# Covering the strand and helix surface of a LytR/AlgR response regulator

The binder covers a largely nonpolar surface with charged residues at its edges. It belongs to a LytR/AlgR family response regulator transcription factor from Brochothrix thermosphacta, a protein that may be shown here only in part. Each effect reported rests on an interface score from a structure prediction model, so structures and outcomes alike are computed, not measured.

Target sequence: MKVAICDDDPALAEHVNDLIVQYDSTLFETFTYYGSKKLIQQIDTEKFDCYILDIEMDTINGVELATLIRKKGILAPIVFLTSYKEYMEAVFQVQTFDYLLKPLDKNRFFQVLDRLKLYLDKVEDTFIFSINKNKFKLEMSDIVYFEKDKRQVIIHSLSEKYRVYI

Starting binder: MRVEDMSLEEMKLVLYFLMPRGFYSPEDEEAVSLARASQFYLFEGRPKEGAEALARLIERIARARQ

This is the structural model for those sequences.
Amino acid sequence: MKVAICDDDPALAEHVNDLIVQYDSTLFETFTYYGSKKLIQQIDTEKFDCYILDIEMDTINGVELATLIRKKGILAPIVFLTSYKEYMEAVFQVQTFDYLLKPLDKNRFFQVLDRLKLYLDKVEDTFIFSINKNKFKLEMSDIVYFEKDKRQVIIHSLSEKYRVYI
Amino acid sequence: MRVEDMSLEEMKLVLYFLMPRGFYSPEDEEAVSLARASQFYLFEGRPKEGAEALARLIERIARARQ
């Protein structure tokens, strides 16, 4: 799985890379960009399975970069790293996979990688045949409709139904 | 399983699947507000508040389909 890391601070970009390697030395192939411009130059020719973006970058910040990625029709997961909480509203509009504060906590980052692995494996391996191991990890292409039953919502898929209590 | 019985990471995944799939109209201000609130609380590591907003979003989606 190919991961783009974009942070104009090389030490921070290398730290993220080191954590990914520490998580699994073979699962992810990382590509490090020390600014948004170089990634933009390759956006049409290089396919990434995930983008890990710092927000605070010169010229084009990470939210603007994520907006450009979505405008190109790229639906890959985007994870933001930032020192500031105030960008939380802005990232809603770009379908954000997660939003992490610096300094990056190793355990929380590994949880994001666990969820990313689960998401990407399900899309690749199980798109047609499998339902997530947990009832709330759905293959969205299979959802047909929602039904309310008293204090429950029933999610109907092509092959199964799931109950969510409310 | 209740939404509030899901882990923080599970709730984040459910919300991520719901937001871009057209399960609610972008013109449905209440649904959009619930999705925003759910994302805010979940990214803040506040699973109880996030679960409440997510459950209300799912309920609203279900009622719109009846």

On the target, M88, E89 and F92 line a helix, Q95, T96 and F97 form a loop, and D98 and Y99 begin a strand. R115 and Y119 sit on another helix, while F146, K148 and V153 lie on strands further along.

The binder is a small three-helix protein. Its helix 1 faces the target's loop and the R115 helix, its helix 2 lies along M88 to F92, and its helix 3 reaches F146 to V153. The starting design is the first template, and a mutant replaces it only if the modelled interface improves.

## The Q95–F97 loop and the far strands

What happens when Y16, in the middle of binder helix 1, becomes lysine? With Y16K the modelled interface deteriorates sharply, and the template stays. Y16 packs on the target's Q95, T96, F97 and Y119, whereas the prediction settles on no reliable placement for K16. A likely reason is that lysine brings a charge and no ring to a partly aromatic site.

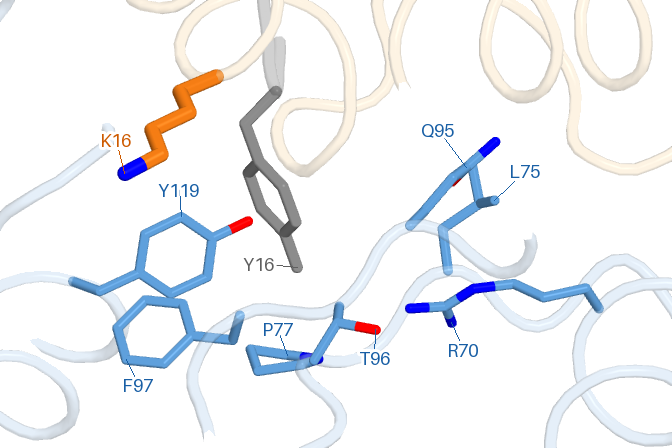
Close-up of Y16K, with the old side chain in gray, the new one in orange and target residues including Q95, F97 and Y119 in blue. Each close-up shows one of several predicted models, with close polar atoms joined by dashes; a bond that most other predictions lack is treated as absent in the text.

Can I58, on binder helix 3, be exchanged for aspartate? The I58D mutant deteriorates sharply in the model, so the template is kept. I58 packs on the target's V153, and the model finds no dependable position for D58. Presumably a negative charge is a poor partner for a nonpolar valine.

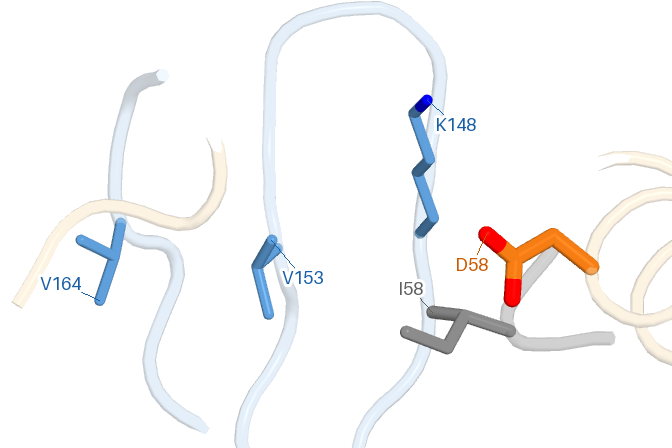
Close-up of I58D beside the target's K148, V153 and V164.

How does histidine do in place of F17, the neighbor of Y16 on helix 1? F17H makes the modelled interface deteriorate, and the template is unchanged. Both side chains pack on the target's Y119 and M140, so the contacts themselves look alike. Histidine is smaller and more polar, which probably makes it a weaker partner for M140.

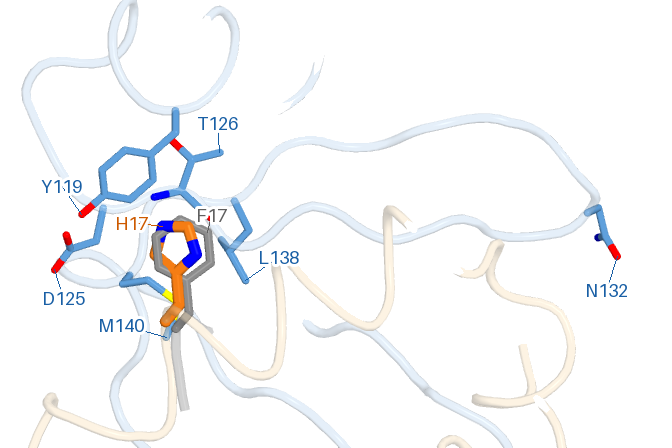
Close-up of F17H, with target residues including Y119, D125 and M140.

What does a slightly larger side chain do at A55, on helix 3? With A55V the modelled interface deteriorates, and the template remains. Alanine and valine both pack on the target's I166. Elsewhere E9 now packs on R115 and the backbone of Y16 hydrogen-bonds to Q95, while F23 loses M140. These mixed changes don't settle the cause.

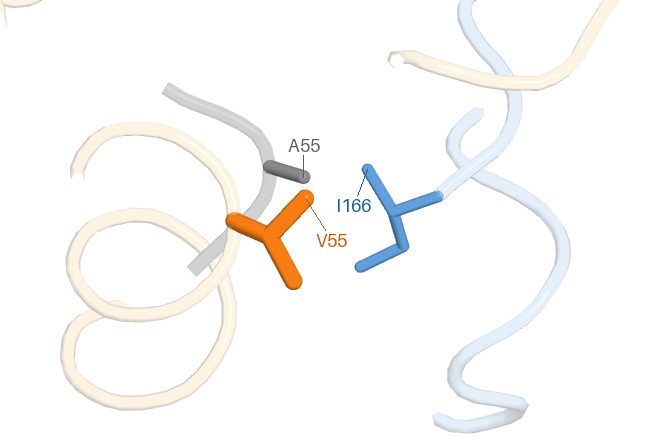
Close-up of A55V beside the target's I166.

If lysine is one test of position 16, what about histidine, which has a ring? Y16H also deteriorates sharply in the model, leaving the template in place. The tyrosine's packing on Q95, T96, F97 and Y119 gives way to a side chain with no trustworthy placement. Having some ring is apparently not enough, perhaps because histidine's is smaller and more polar.

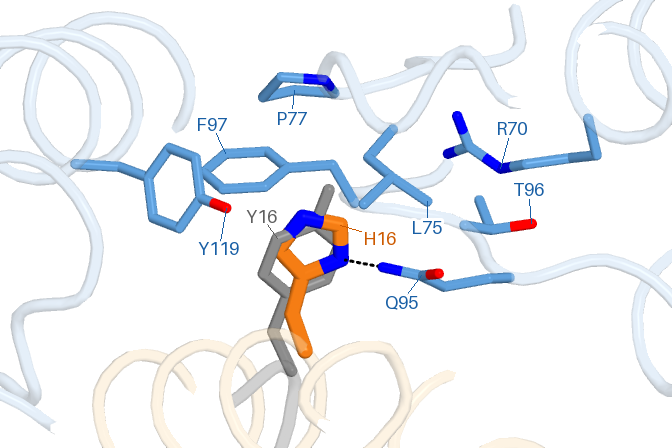
Close-up of Y16H, with target residues including Q95, T96, F97 and Y119.

## The M88–F92 helix and the neighboring loop

Can F40, on binder helix 2, give up its ring for isoleucine? With F40I the modelled interface improves, and this mutant becomes the template. F40 packs on the target's M88, while I40 packs on the adjacent E89. Isoleucine stays nonpolar but is smaller, which may suit this spot, though the contacts alone don't show why it gains.

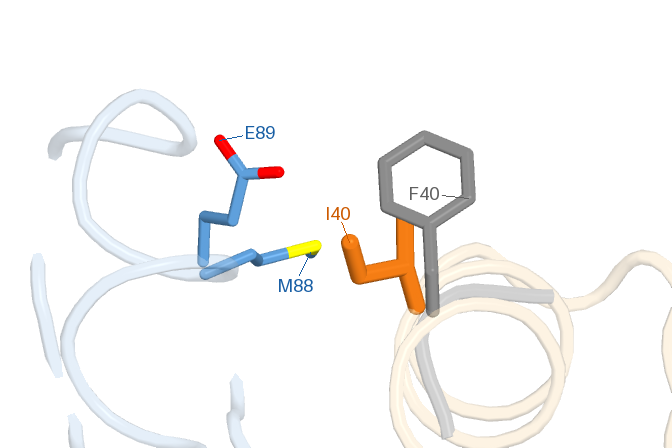
Close-up of F40I beside the target's M88 and E89.

With I40 in place, what does removing only the hydroxyl of Y16 do? Y16F deteriorates sharply in the model, so the template with I40 stands. Yet F16 keeps the contacts with Q95, T96, F97 and Y119, adds P77, and its backbone hydrogen-bonds to Q95. Other binder residues lose packing: E9 on Q111, R21 on M140 and R36 on E89. The site itself therefore offers no explanation.

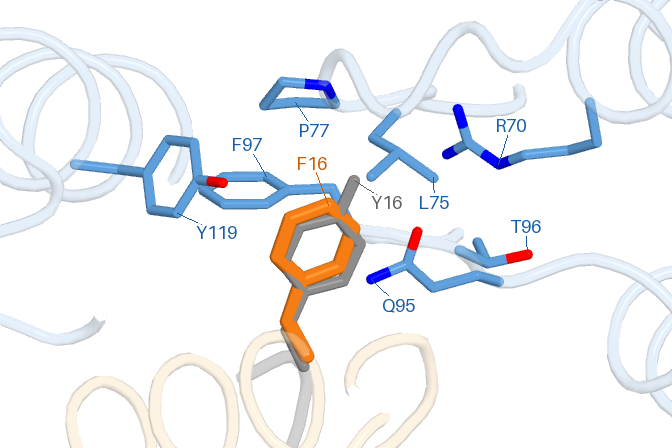
Close-up of Y16F, with target residues including P77, Q95, F97 and Y119.

What if Y16 becomes tryptophan while F43, on helix 2, becomes methionine? The modelled interface of the Y16W and F43M mutant deteriorates sharply, and the template holds. Y16 has its usual partners, and F43 packs on the target's M88, T96, F97, D98 and Y99. Neither replacement gets a reliable placement. Tryptophan is bulkier and methionine lacks a ring, but the pair can't show which matters.

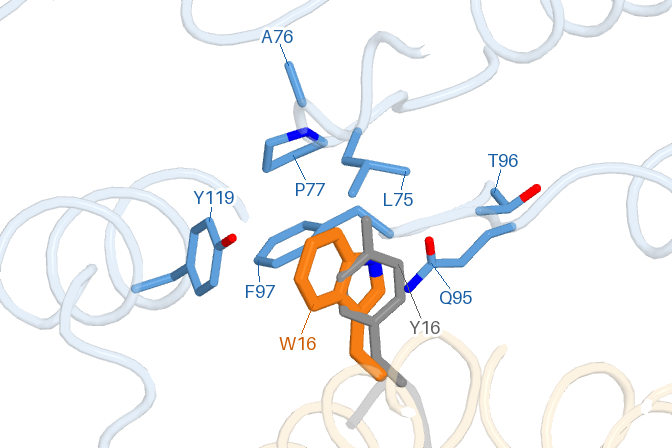
Close-up of Y16W, with target residues including P77, Q95, F97 and Y119.

Does M19, near the end of helix 1, tolerate a polar glutamine? With M19Q the modelled interface improves, and the template now carries I40 and Q19. Both side chains pack on the target's F92, and R21 loses its packing on M140. Glutamine is similar in length to methionine and uncharged, which may be why the F92 contact survives. The source of the gain isn't visible.

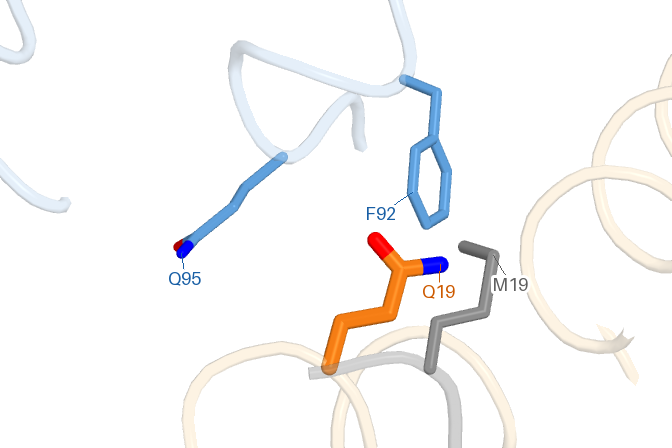
Close-up of M19Q beside the target's F92 and Q95.

## Helix 3 and the middle of helix 1

How do I58D and A62M, both on helix 3, behave together? The modelled interface deteriorates, and the template is retained. In this template neither original residue has a steady target contact, and neither replacement finds one. The whole pose shifts, with F17 losing M140 and R21 losing its salt bridge with D125. The new charge at 58 may contribute, but the pair leaves the blame unassigned.

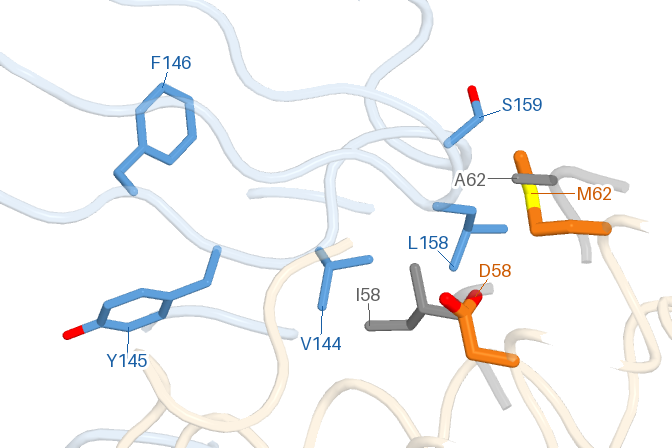
Close-up of A62M and I58D, with target residues including Y145, F146 and L158.

What do Y16F and R21K do as a pair on helix 1? This mutant deteriorates in the model, and the template stays as it was. F16 keeps the tyrosine's packing, and M1 gains V164. K21 has the same charge as arginine but loses the salt bridge with the target's D125. Whether that loss or the change at 16 matters more can't be read from the pair.

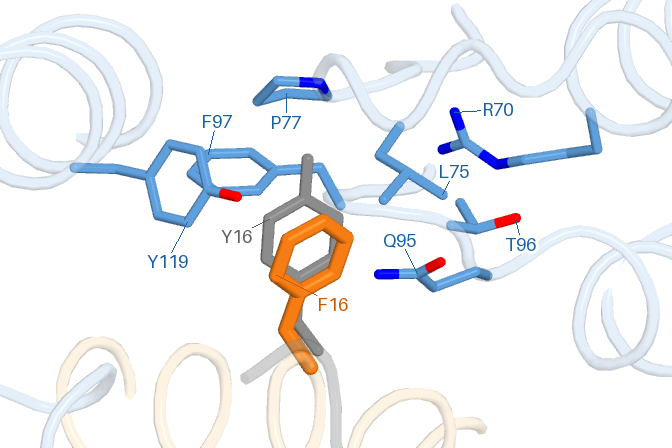
Close-up of Y16F, with target residues including L75, Q95, F97 and Y119.

And Y16F alone, now that Q19 is present? The modelled interface again deteriorates, so Y16 remains in the template. F16 holds Q95, T96, F97 and Y119, adds P77, and its backbone hydrogen-bonds to Q95. As before, the local contacts look sound and don't account for the result.

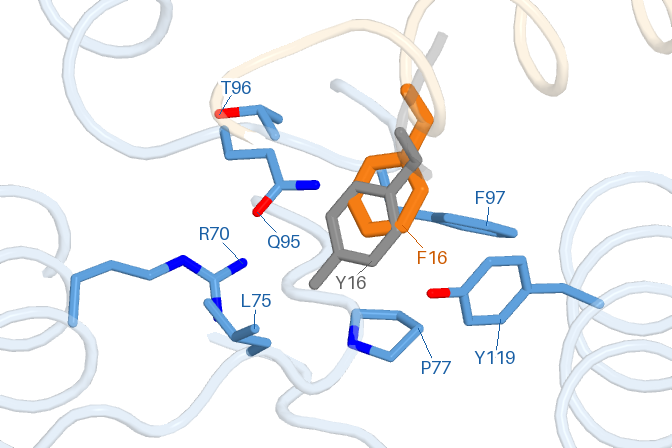
Close-up of Y16F in the template with Q19, with target residues including R70, P77, Q95 and Y119.

## The L75 edge, helix 2 and the binder's first residues

Can P20, at the end of helix 1, become isoleucine? P20I leaves the modelled interface about level, and the template is not replaced. P20 packs on the target's Q95, and I20 adds L75, plausibly because it is a larger nonpolar side chain. The side chain of Y16 also hydrogen-bonds to the backbone of L75 and packs on P77.

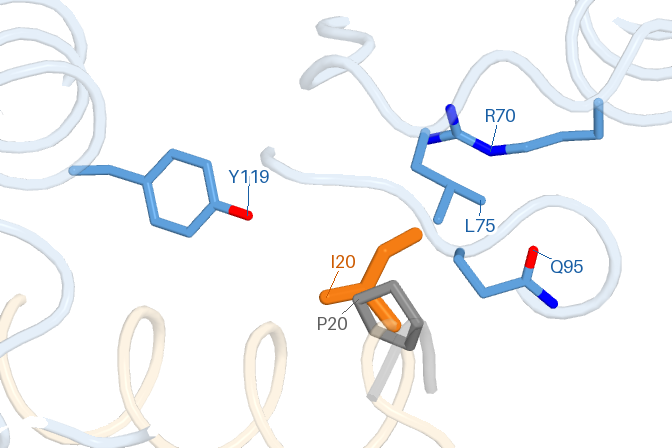
Close-up of P20I, with the target's R70, L75, Q95 and Y119.

What does one extra methyl group do at S38, on helix 2? With S38T the modelled interface deteriorates, and the template is kept. Neither side chain has a steady target contact, but nearby I40 loses its packing on M88. Why threonine would cause this is unclear from the contacts.

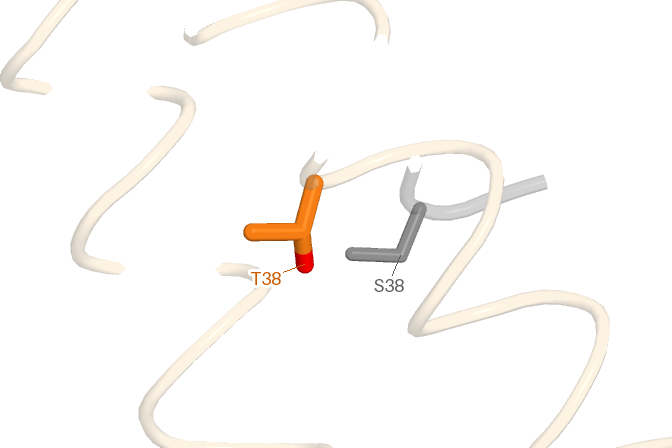
Close-up of S38T, with no target residue near enough to be drawn.

What follows from reversing the charge of E10, on helix 1? E10R deteriorates sharply in the model, and the template survives. E10 has no steady target contact, while the side chain of R10 hydrogen-bonds to the backbone of T126. M1 and M6 gain packing on F127, Q66 hydrogen-bonds to the backbone of K148, and R21 loses D125. Most of these changes look favorable, so they don't explain the decline.

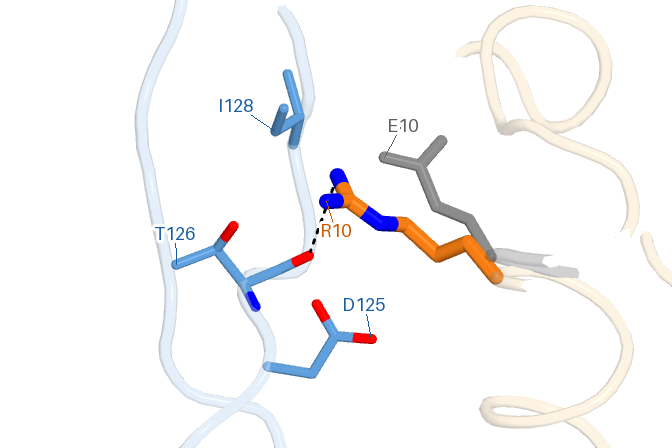
Close-up of E10R, with the old binder laid onto the new pose beside the target's D125, T126 and I128.

Does the identity of M1, in the opening loop, matter? With M1V the modelled interface hardly changes, and the template stays. Neither side chain has a steady target contact, which fits the small effect. R21 again loses its salt bridge with D125.

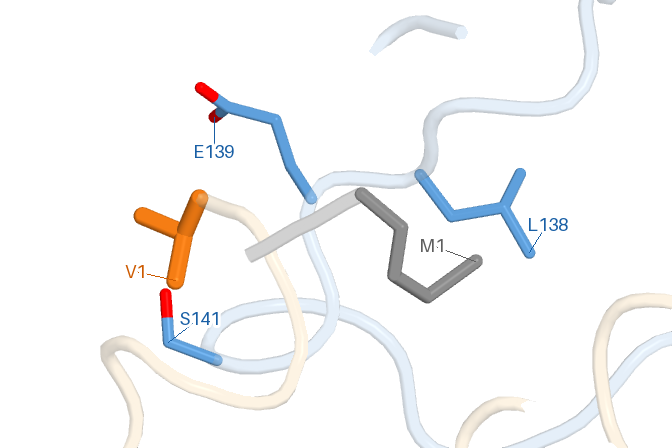
Close-up of M1V, with the old binder laid onto the new pose beside the target's L138, E139 and S141.

What if Y16F and P20I are made together? The modelled interface improves, and this mutant becomes the template. F16 packs on P77 as well as Q95, T96, F97 and Y119, and I20 packs on L75 and Q95. Q19 gains Q95, L13 gains M140, and the backbone of M1 bonds to that of S130, while E9 loses Q111 and R21 loses D125. On the same template, Y16F alone deteriorates and P20I alone is level, so the gain belongs to the combination. Perhaps the two nonpolar side chains support each other along this edge.

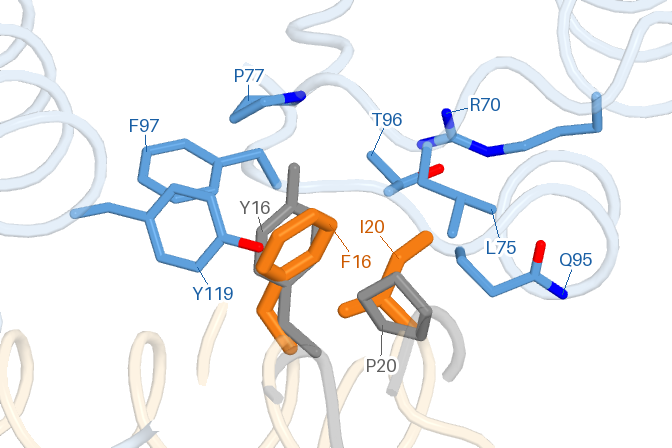
Close-up of Y16F and P20I, with target residues including L75, P77, Q95, F97 and Y119.

The overall best is this last mutant, carrying Y16F, M19Q, P20I and F40I. Its modelled interface is far better than that of the starting design.

Final binder: MRVEDMSLEEMKLVLFFLQIRGFYSPEDEEAVSLARASQIYLFEGRPKEGAEALARLIERIARARQ

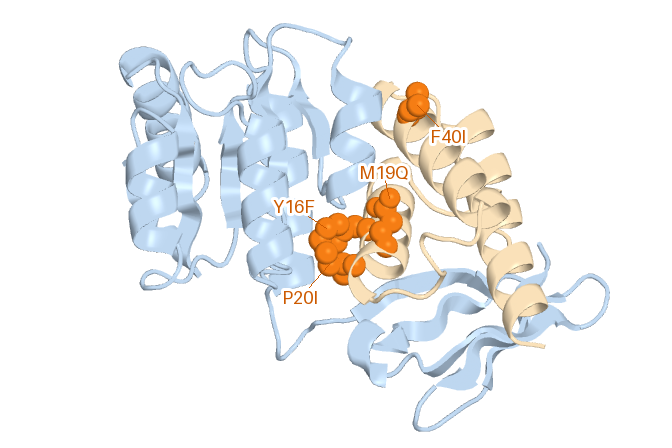
The whole final complex, with the target in pale blue, the binder in pale orange and the side chains that differ from the start as orange spheres.

## What this target wants from a binder

The predictions favor a large aromatic side chain at binder position 16, against the target's Q95, T96, F97 and Y119. Lysine and histidine fail there, tryptophan is tried only alongside F43M, and phenylalanine helps only with I20. Position 20 suits a nonpolar side chain that reaches L75, though its benefit depends on position 16.

Phenylalanine is preferred to histidine at 17, near M140. Along the M88–F92 helix, isoleucine is favored over phenylalanine at 40, and glutamine over methionine at 19. On helix 3, position 58 should stay nonpolar near V153 and F146, and alanine is better than valine at 55.

Charge needs care. Arginine at 10 is best avoided, even though it gains a hydrogen bond. K12 with D98, E9 with R115 and E59 with K148 form salt bridges in both the first and final models, but no mutation tests them. The R21 bridge to D125 seems dispensable, since it is absent from one mutant that holds level and another that improves. The broader lesson is to judge neighboring mutations together, because a side chain that fails alone may be favored beside a new partner.